A tyrosine flanked in sequence by lysine and leucine marks the binding site on this pentapeptide repeat-containing protein from Barnesiella. The site consists mostly of loops and mixes hydrophobic and charged side chains. The binder is a nanobody, numbered sequentially along its chain. All structures and effects described here come from comparing computed models, not from measurement.

Target sequence: MKEDLKYKGVDFSDIESDREFYGCTFEECSFARVKLTNVLFSRCEFIRCDFSLCKIYGVSFQDVRFVGCKMLGVDFTGCKGLLSSFDFEKCLLQFSSFIGMKLKSCNFIDCNLEEADFTECNLAEANFDRAVLNRTVFFHTNLEQADFSTAIGYEIDPRHNSLRKA

Starting nanobody: QVQLVESGGGLVQPGGSLRLSCAASGFTVSDAYMNWYRQVPGQGLEWVTSIDDDGDAYYADSVKGRFTVSRDNPKSTVSLQMNSLKPEDTGVYYCMALVLSSSLSRHWGQGTQVTVSS

Folding the sequences together gives this model.
Amino acid sequence: MKEDLKYKGVDFSDIESDREFYGCTFEECSFARVKLTNVLFSRCEFIRCDFSLCKIYGVSFQDVRFVGCKMLGVDFTGCKGLLSSFDFEKCLLQFSSFIGMKLKSCNFIDCNLEEADFTECNLAEANFDRAVLNRTVFFHTNLEQADFSTAIGYEIDPRHNSLRKA
Amino acid sequence: QVQLVESGGGLVQPGGSLRLSCAASGFTVSDAYMNWYRQVPGQGLEWVTSIDDDGDAYYADSVKGRFTVSRDNPKSTVSLQMNSLKPEDTGVYYCMALVLSSSLSRHWGQGTQVTVSS
């Protein structure tokens, strides 16, 4: 168990499974292509970290914030979704997957979500302020009251999505 | 052109077994993360299993111990062996590839129906 630590410029390629981090800050760290088997992050902040192609199967993110992270191709559907809560600001999330996740009120502020997959998500009240949504998949997605006012590139079929007050 | 074609679905009794196959073309399966998802009637699309480019396999809790994913590089296929099948395993099973070329790309198959019913 690691508590209230600050990591800067660390490569986590050899992280042990079942490791727990509480209140930690990760700045300019690499998790790219790492296998984070059953790792817990609680009340952690990731600043300018690289998670591209990170394998997060069984990982729990509890009250986590990602700022300026590169997260290409991350499959969030493999994490412990019921226990996970997170927000994104200025992140590169191209080709990430959130299929079937409960992301009510989640922030995707100033994020590149090109080709991200939100099929069957609950994104009610989600914030897409300044998000790039080119070819982002919304299919059977609850987008009620979601904020797209400054987002670009989205195509959302109202026959397949809930868009009330969006 | 990348293509994924699933096969091996069918009707099976509870407790039975099926083996699904995903035939891949247009890329090298060892250069991709290969995935199985399922669409359960009246429920959402859910992740089932993945096999990464190193050949490591990952499973949803609901199928762990009953399902085994494997990869056959010479045949360009990924297989899903499903044992001890339950009615709740009924659904359309989709193969999906995240191809790790110089640009990432995501590709879905058309699905194969699995029905577990007495």

Initially, binder Y33 and CDR2 face target K35, L53, K55 and Y57, CDR3 reaches target L53, L72 and F95, and the framework covers target I99. Each candidate is compared with the template, the best design so far. Substitutions always refer to the binder.

## Aromatic, acidic and aliphatic positions

Y33→T/D52→L/L104→P gives a far lower predicted affinity. In the template, Y33 hydrogen-bonds to target K55 and the L53 backbone, D52 forms salt bridges with target K35 and K55, and L104 rests against target L53, L72 and F95. The candidate has no reliable pose, and with a ring, a charge and a leucine removed together, the cause cannot be isolated.

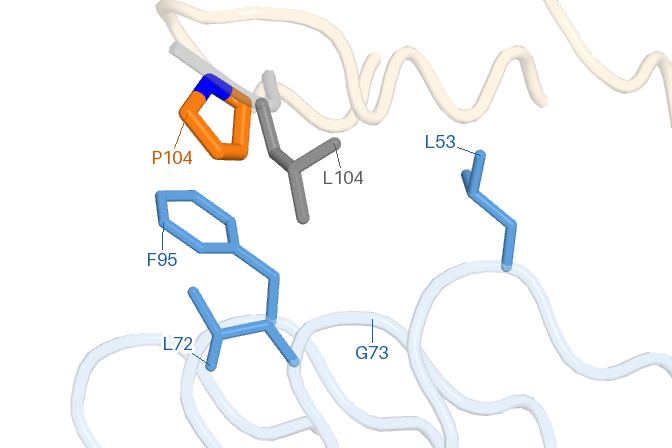
L104→P beside target L53, L72, G73 and F95, with the old side chain gray, the new one orange and target residues blue. Here and below, any dashes link polar atoms that lie close in one sampled model; the text follows the consensus of the predictions, so the two can differ.

## Glycine in CDR3

With S101→G, predicted affinity is higher. Neither residue touches the target consistently, so contacts do not explain the gain, although glycine may let CDR3 bend more comfortably. This candidate becomes the template.

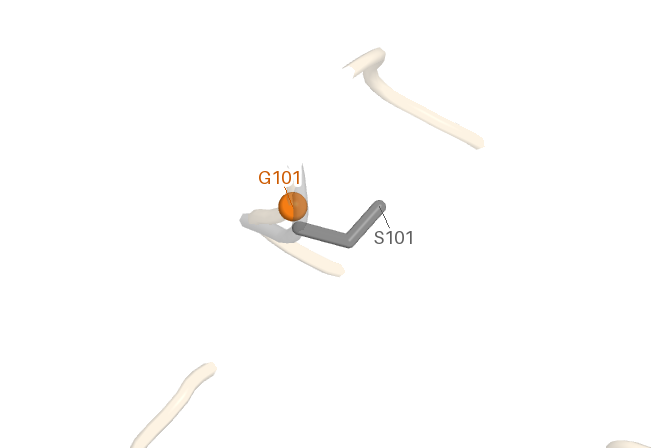
S101→G, with no target residue near enough to draw.

## Methionine and asparagine

Y33→M/D56→N leaves predicted affinity far lower. Methionine cannot reproduce the hydrogen bond from Y33 to the backbone of target L53, and asparagine lacks the charge that pairs D56 with target K35. Either loss may matter, but the complex is too uncertain to reveal new contacts.

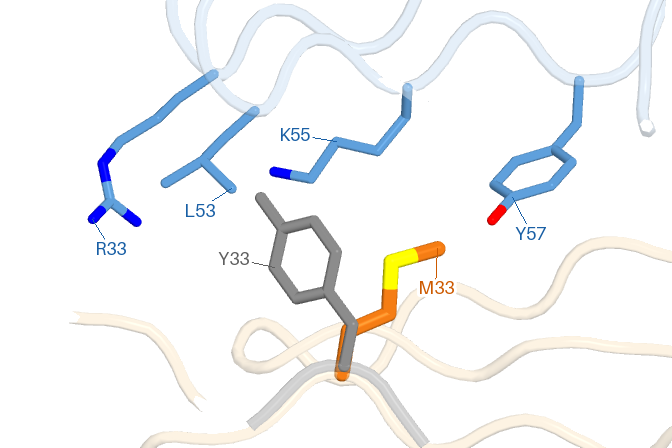
Y33→M, laid onto the template pose, near target R33, L53, K55 and Y57.

## Polar side chains in CDR2 and CDR3

Predicted affinity is far lower for S50→H/Y58→R/L98→N, which has no dependable pose. In the template, S50 hydrogen-bonds to target Y57, Y58 lies against target K55 and Y57, and L98 meets target G73 and F95. Histidine could crowd the tyrosine, arginine could repel the lysine, and asparagine offers less hydrophobic surface.

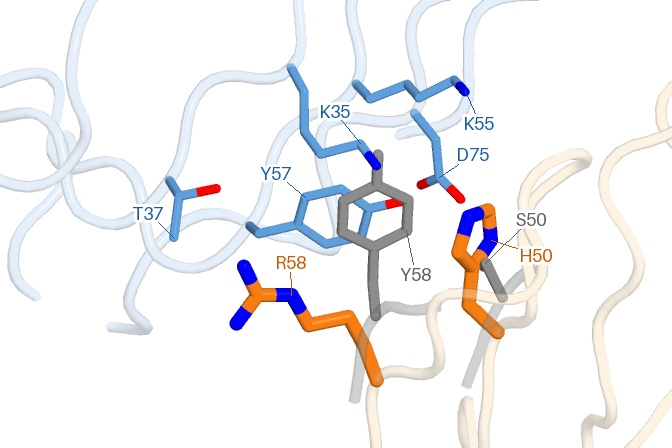
Y58→R and S50→H near target K35, T37, K55, Y57 and D75.

## Two rings in CDR2

D52→W/Y58→F yields a higher predicted affinity. Position 52 gives up its salt bridge to target K55 and instead spreads an indole across target L53, K55 and Y57. F58 keeps the tyrosine's contacts with target K55 and Y57 and adds K35. Meanwhile, binder Y33 leaves target L53 and K55 to hydrogen-bond with Y57 and D75.

A lysine has a long hydrocarbon stem, so covering it with rings may be worth more than an exposed salt bridge. Both substitutions enter the template, and they share the credit.

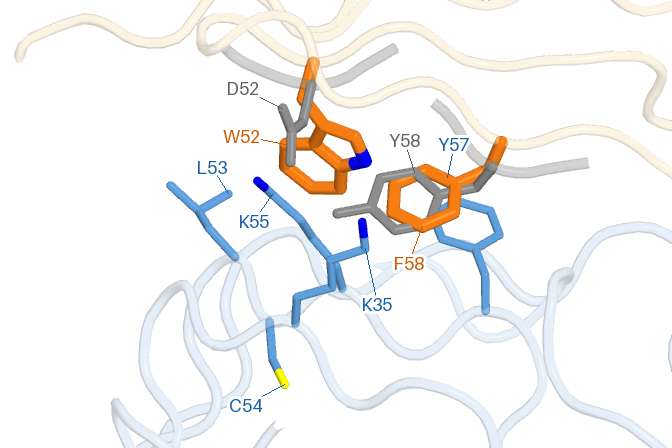
Y58→F and D52→W against target K35, L53, C54, K55 and Y57.

## Aspartate at 104

L104→D alone makes predicted affinity far lower. The leucine sits against target L72 and F95, whereas the candidate cannot be placed with confidence. A carboxylate on this hydrophobic patch would probably shed water without finding a compensating partner.

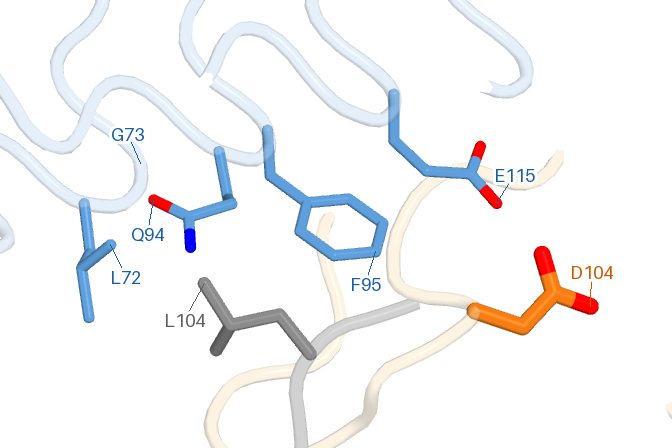
L104→D, laid onto the template pose, near target L72, G73, Q94, F95 and E115.

## Lysine at 103

Predicted affinity is essentially unchanged by S103→K. Neither side chain makes a lasting target contact, which suggests that the added length and charge remain in solvent. The template retains serine.

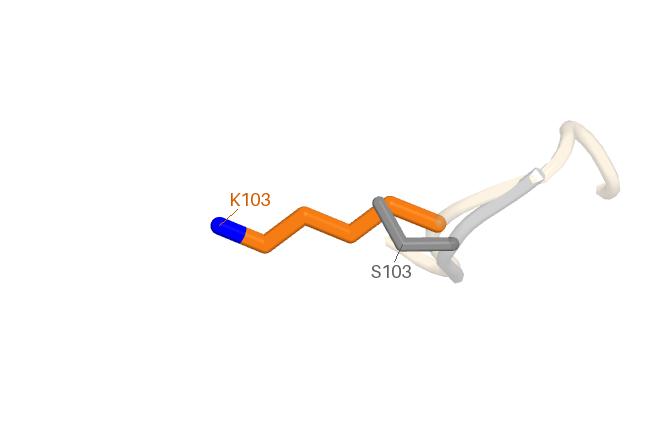
S103→K, with no target residue within drawing range.

## Substitutions across two loops

For W52→D/L104→P/R106→L, predicted affinity is far lower and the pose unresolved. The candidate removes the indole from target L53, K55 and Y57, and the leucine from target L72 and F95. It also loses R106, which lies on target F95 and hydrogen-bonds to the backbone of F95, S96 and E115. A leucine side chain cannot make those bonds, though their share of the decline is unknown.

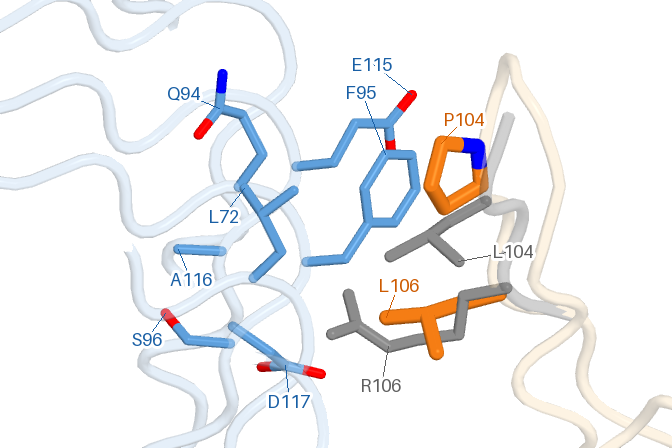
R106→L and L104→P, laid onto the template pose, near target L72, F95, S96 and E115.

## The leucines of CDR3

L100→I/L104→D has a far lower predicted affinity. The template's L100 touches target L53 and its L104 touches target L72 and F95, but no credible arrangement emerges for the replacements. Since aspartate at 104 is already damaging alone, this says little about isoleucine at 100.

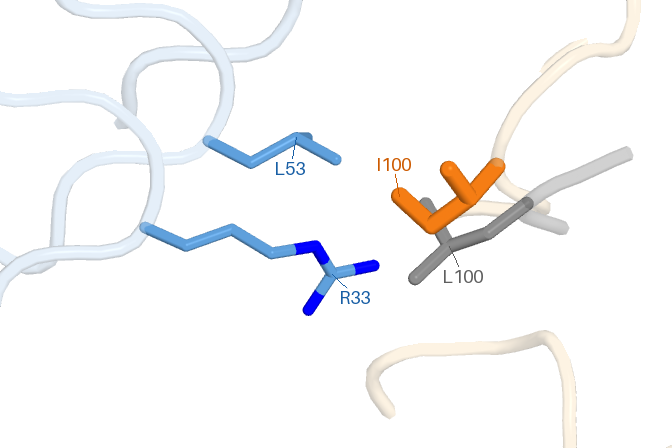
L100→I, laid onto the template pose, near target R33 and L53.

## An isomer at 104

L104→I results in a far lower predicted affinity. Isoleucine keeps the contact with target F95 but loses L72. Elsewhere, binder W47 parts from target T77 and binder S50 loses its hydrogen bond to target Y57, while binder L98 gains target G73. Hydrophobicity alone seems insufficient at 104: branching nearer the backbone may spoil the fit and shift the rest of the interface.

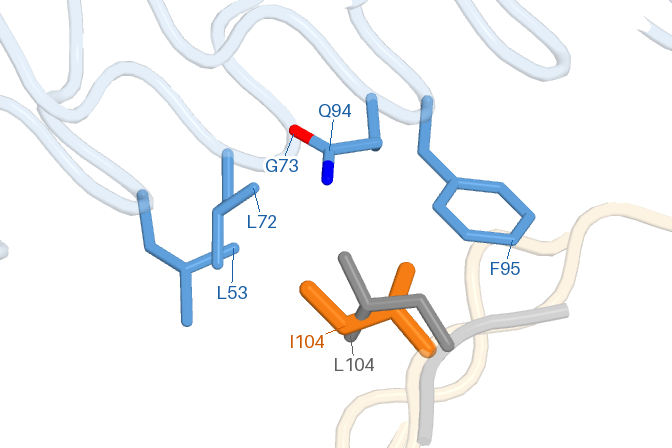
L104→I beside target L53, L72, G73, Q94 and F95.

## Charges in all three loops

Predicted affinity is higher with Y33→R/D53→N/S103→K. Where tyrosine hydrogen-bonds to target Y57 and D75, arginine forms a salt bridge with D75 and a hydrogen bond to the backbone of target G73. Binder W52 now hydrogen-bonds to target Y57, binder S50 trades its own bond there for packing, and binder L98 gains target G73.

N53 loses the aspartate's salt bridge to target R33, and neither it nor K103 holds a steady contact. The new charge pair with target D75 is the likeliest source of the gain, although it is not tested alone. All three substitutions pass into the template.

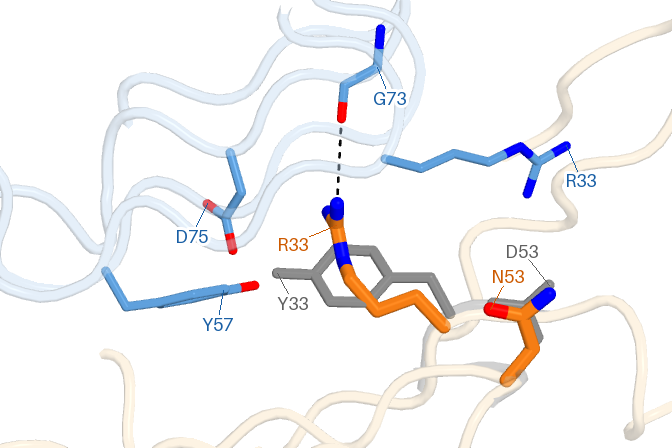
Y33→R and D53→N with target R33, Y57, G73 and D75.

## The starting residues at 52 and 58

Under W52→D/F58→Y, predicted affinity is far lower. Aspartate regains its salt bridge to target K55 but loses the indole's contacts with L53 and Y57, and Y58 keeps target K35 and Y57 but loses K55. Binder L45 also loses its backbone hydrogen bond to target E120, and binder L98 leaves target G73. This supports the value of W52 and F58 as a pair.

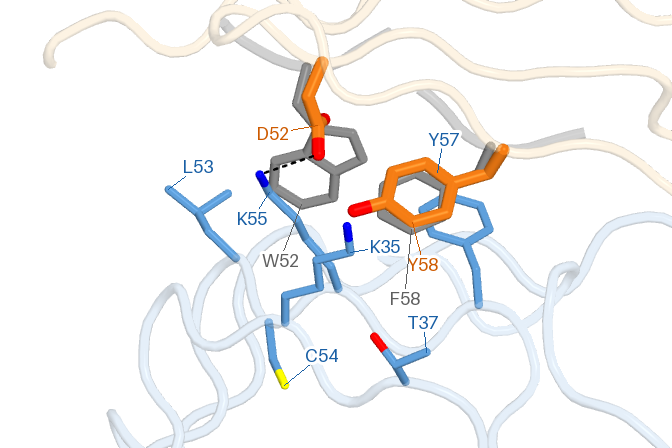
F58→Y and W52→D near target K35, L53, K55 and Y57.

## Exchanging two arginines and a tryptophan

R33→Y/W52→D/R106→L leads to a far lower predicted affinity, with no trustworthy pose. It removes the salt bridge to target D75, the indole over target L53, K55 and Y57, and the side chain bonded to the backbone around target F95. The starting design tolerates Y33 and D52, which casts suspicion on L106, but the backgrounds differ.

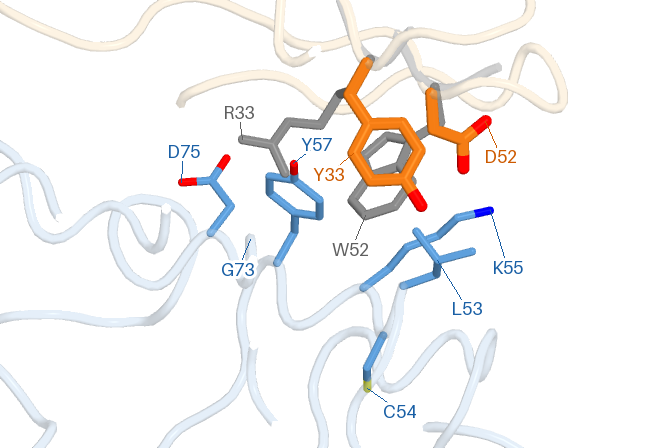
R33→Y and W52→D, laid onto the template pose, near target L53, K55, Y57, G73 and D75.

## Side-chain size in CDR1 and CDR2

Predicted affinity is far lower for N35→Y/W52→V/D56→M, and the binding geometry is uncertain. N35 only grazes target D75, and there may be no room for a tyrosine. Valine is probably too small to span target L53, K55 and Y57, while methionine forfeits the salt bridge from D56 to target K55.

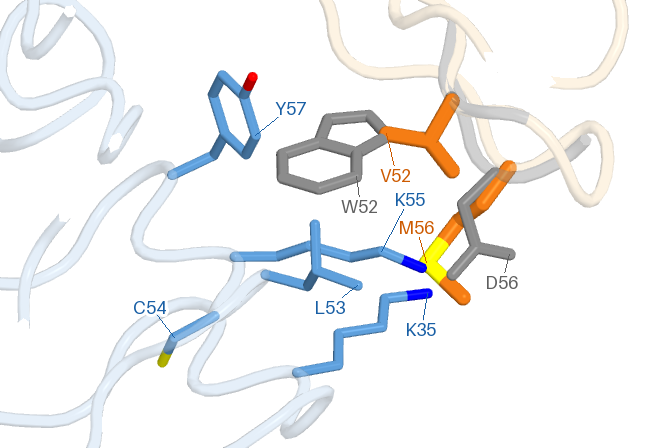
W52→V and D56→M, laid onto the template pose, near target K35, L53, K55 and Y57.

## Leucine at 105

S105→L gives a lower predicted affinity. Like serine, leucine merely brushes target F95. However, neighbouring R106 loses its hydrogen bonds to the backbone of target F95 and S96, and binder L45 loses its bond to target E120. The larger side chain may displace the loop without adding useful packing.

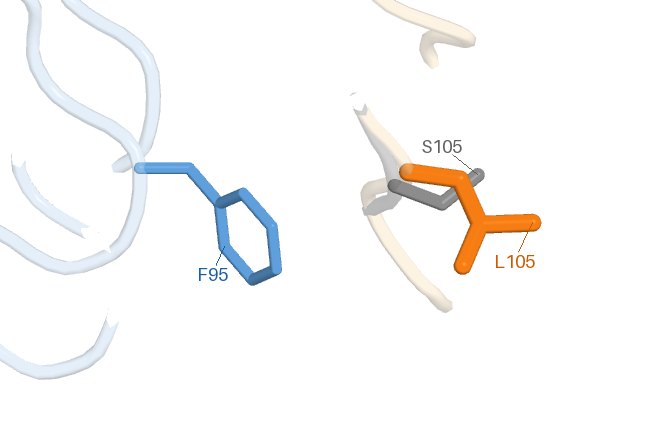
S105→L beside target F95.

## What the site favors

The best design carries Y33→R/D52→W/D53→N/Y58→F/S101→G/S103→K. Its interface is modelled with confidence, and its predicted affinity is far higher than that of the starting nanobody.

Final sequence: QVQLVESGGGLVQPGGSLRLSCAASGFTVSDARMNWYRQVPGQGLEWVTSIWNDGDAFYADSVKGRFTVSRDNPKSTVSLQMNSLKPEDTGVYYCMALVLGSKLSRHWGQGTQVTVSS

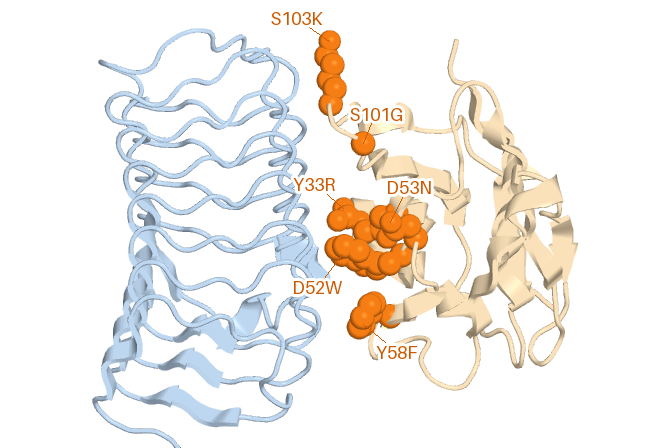
The final complex, with the target pale blue, the binder pale orange and side chains that differ from the start as orange spheres.

The predictions favor tryptophan at 52 with phenylalanine at 58, together covering target K35, L53, K55 and Y57, while binder D54 and D56 supply salt bridges to target K55. They favor arginine at 33 opposite target D75, leucine at 104 against target L72 and F95, and arginine at 106 along the backbone of target F95, S96 and E115. Glycine is preferred to serine at 101 despite making no steady contact. Binder L98 and L100 add hydrophobic packing, and framework Y37, L45 and W108 cover target I99, though none of these is tested alone.

The clearest things to avoid, by these predictions, are aspartate or isoleucine at 104, leucine at 105, and replacing the aromatic pair at 52 and 58 with aspartate and tyrosine.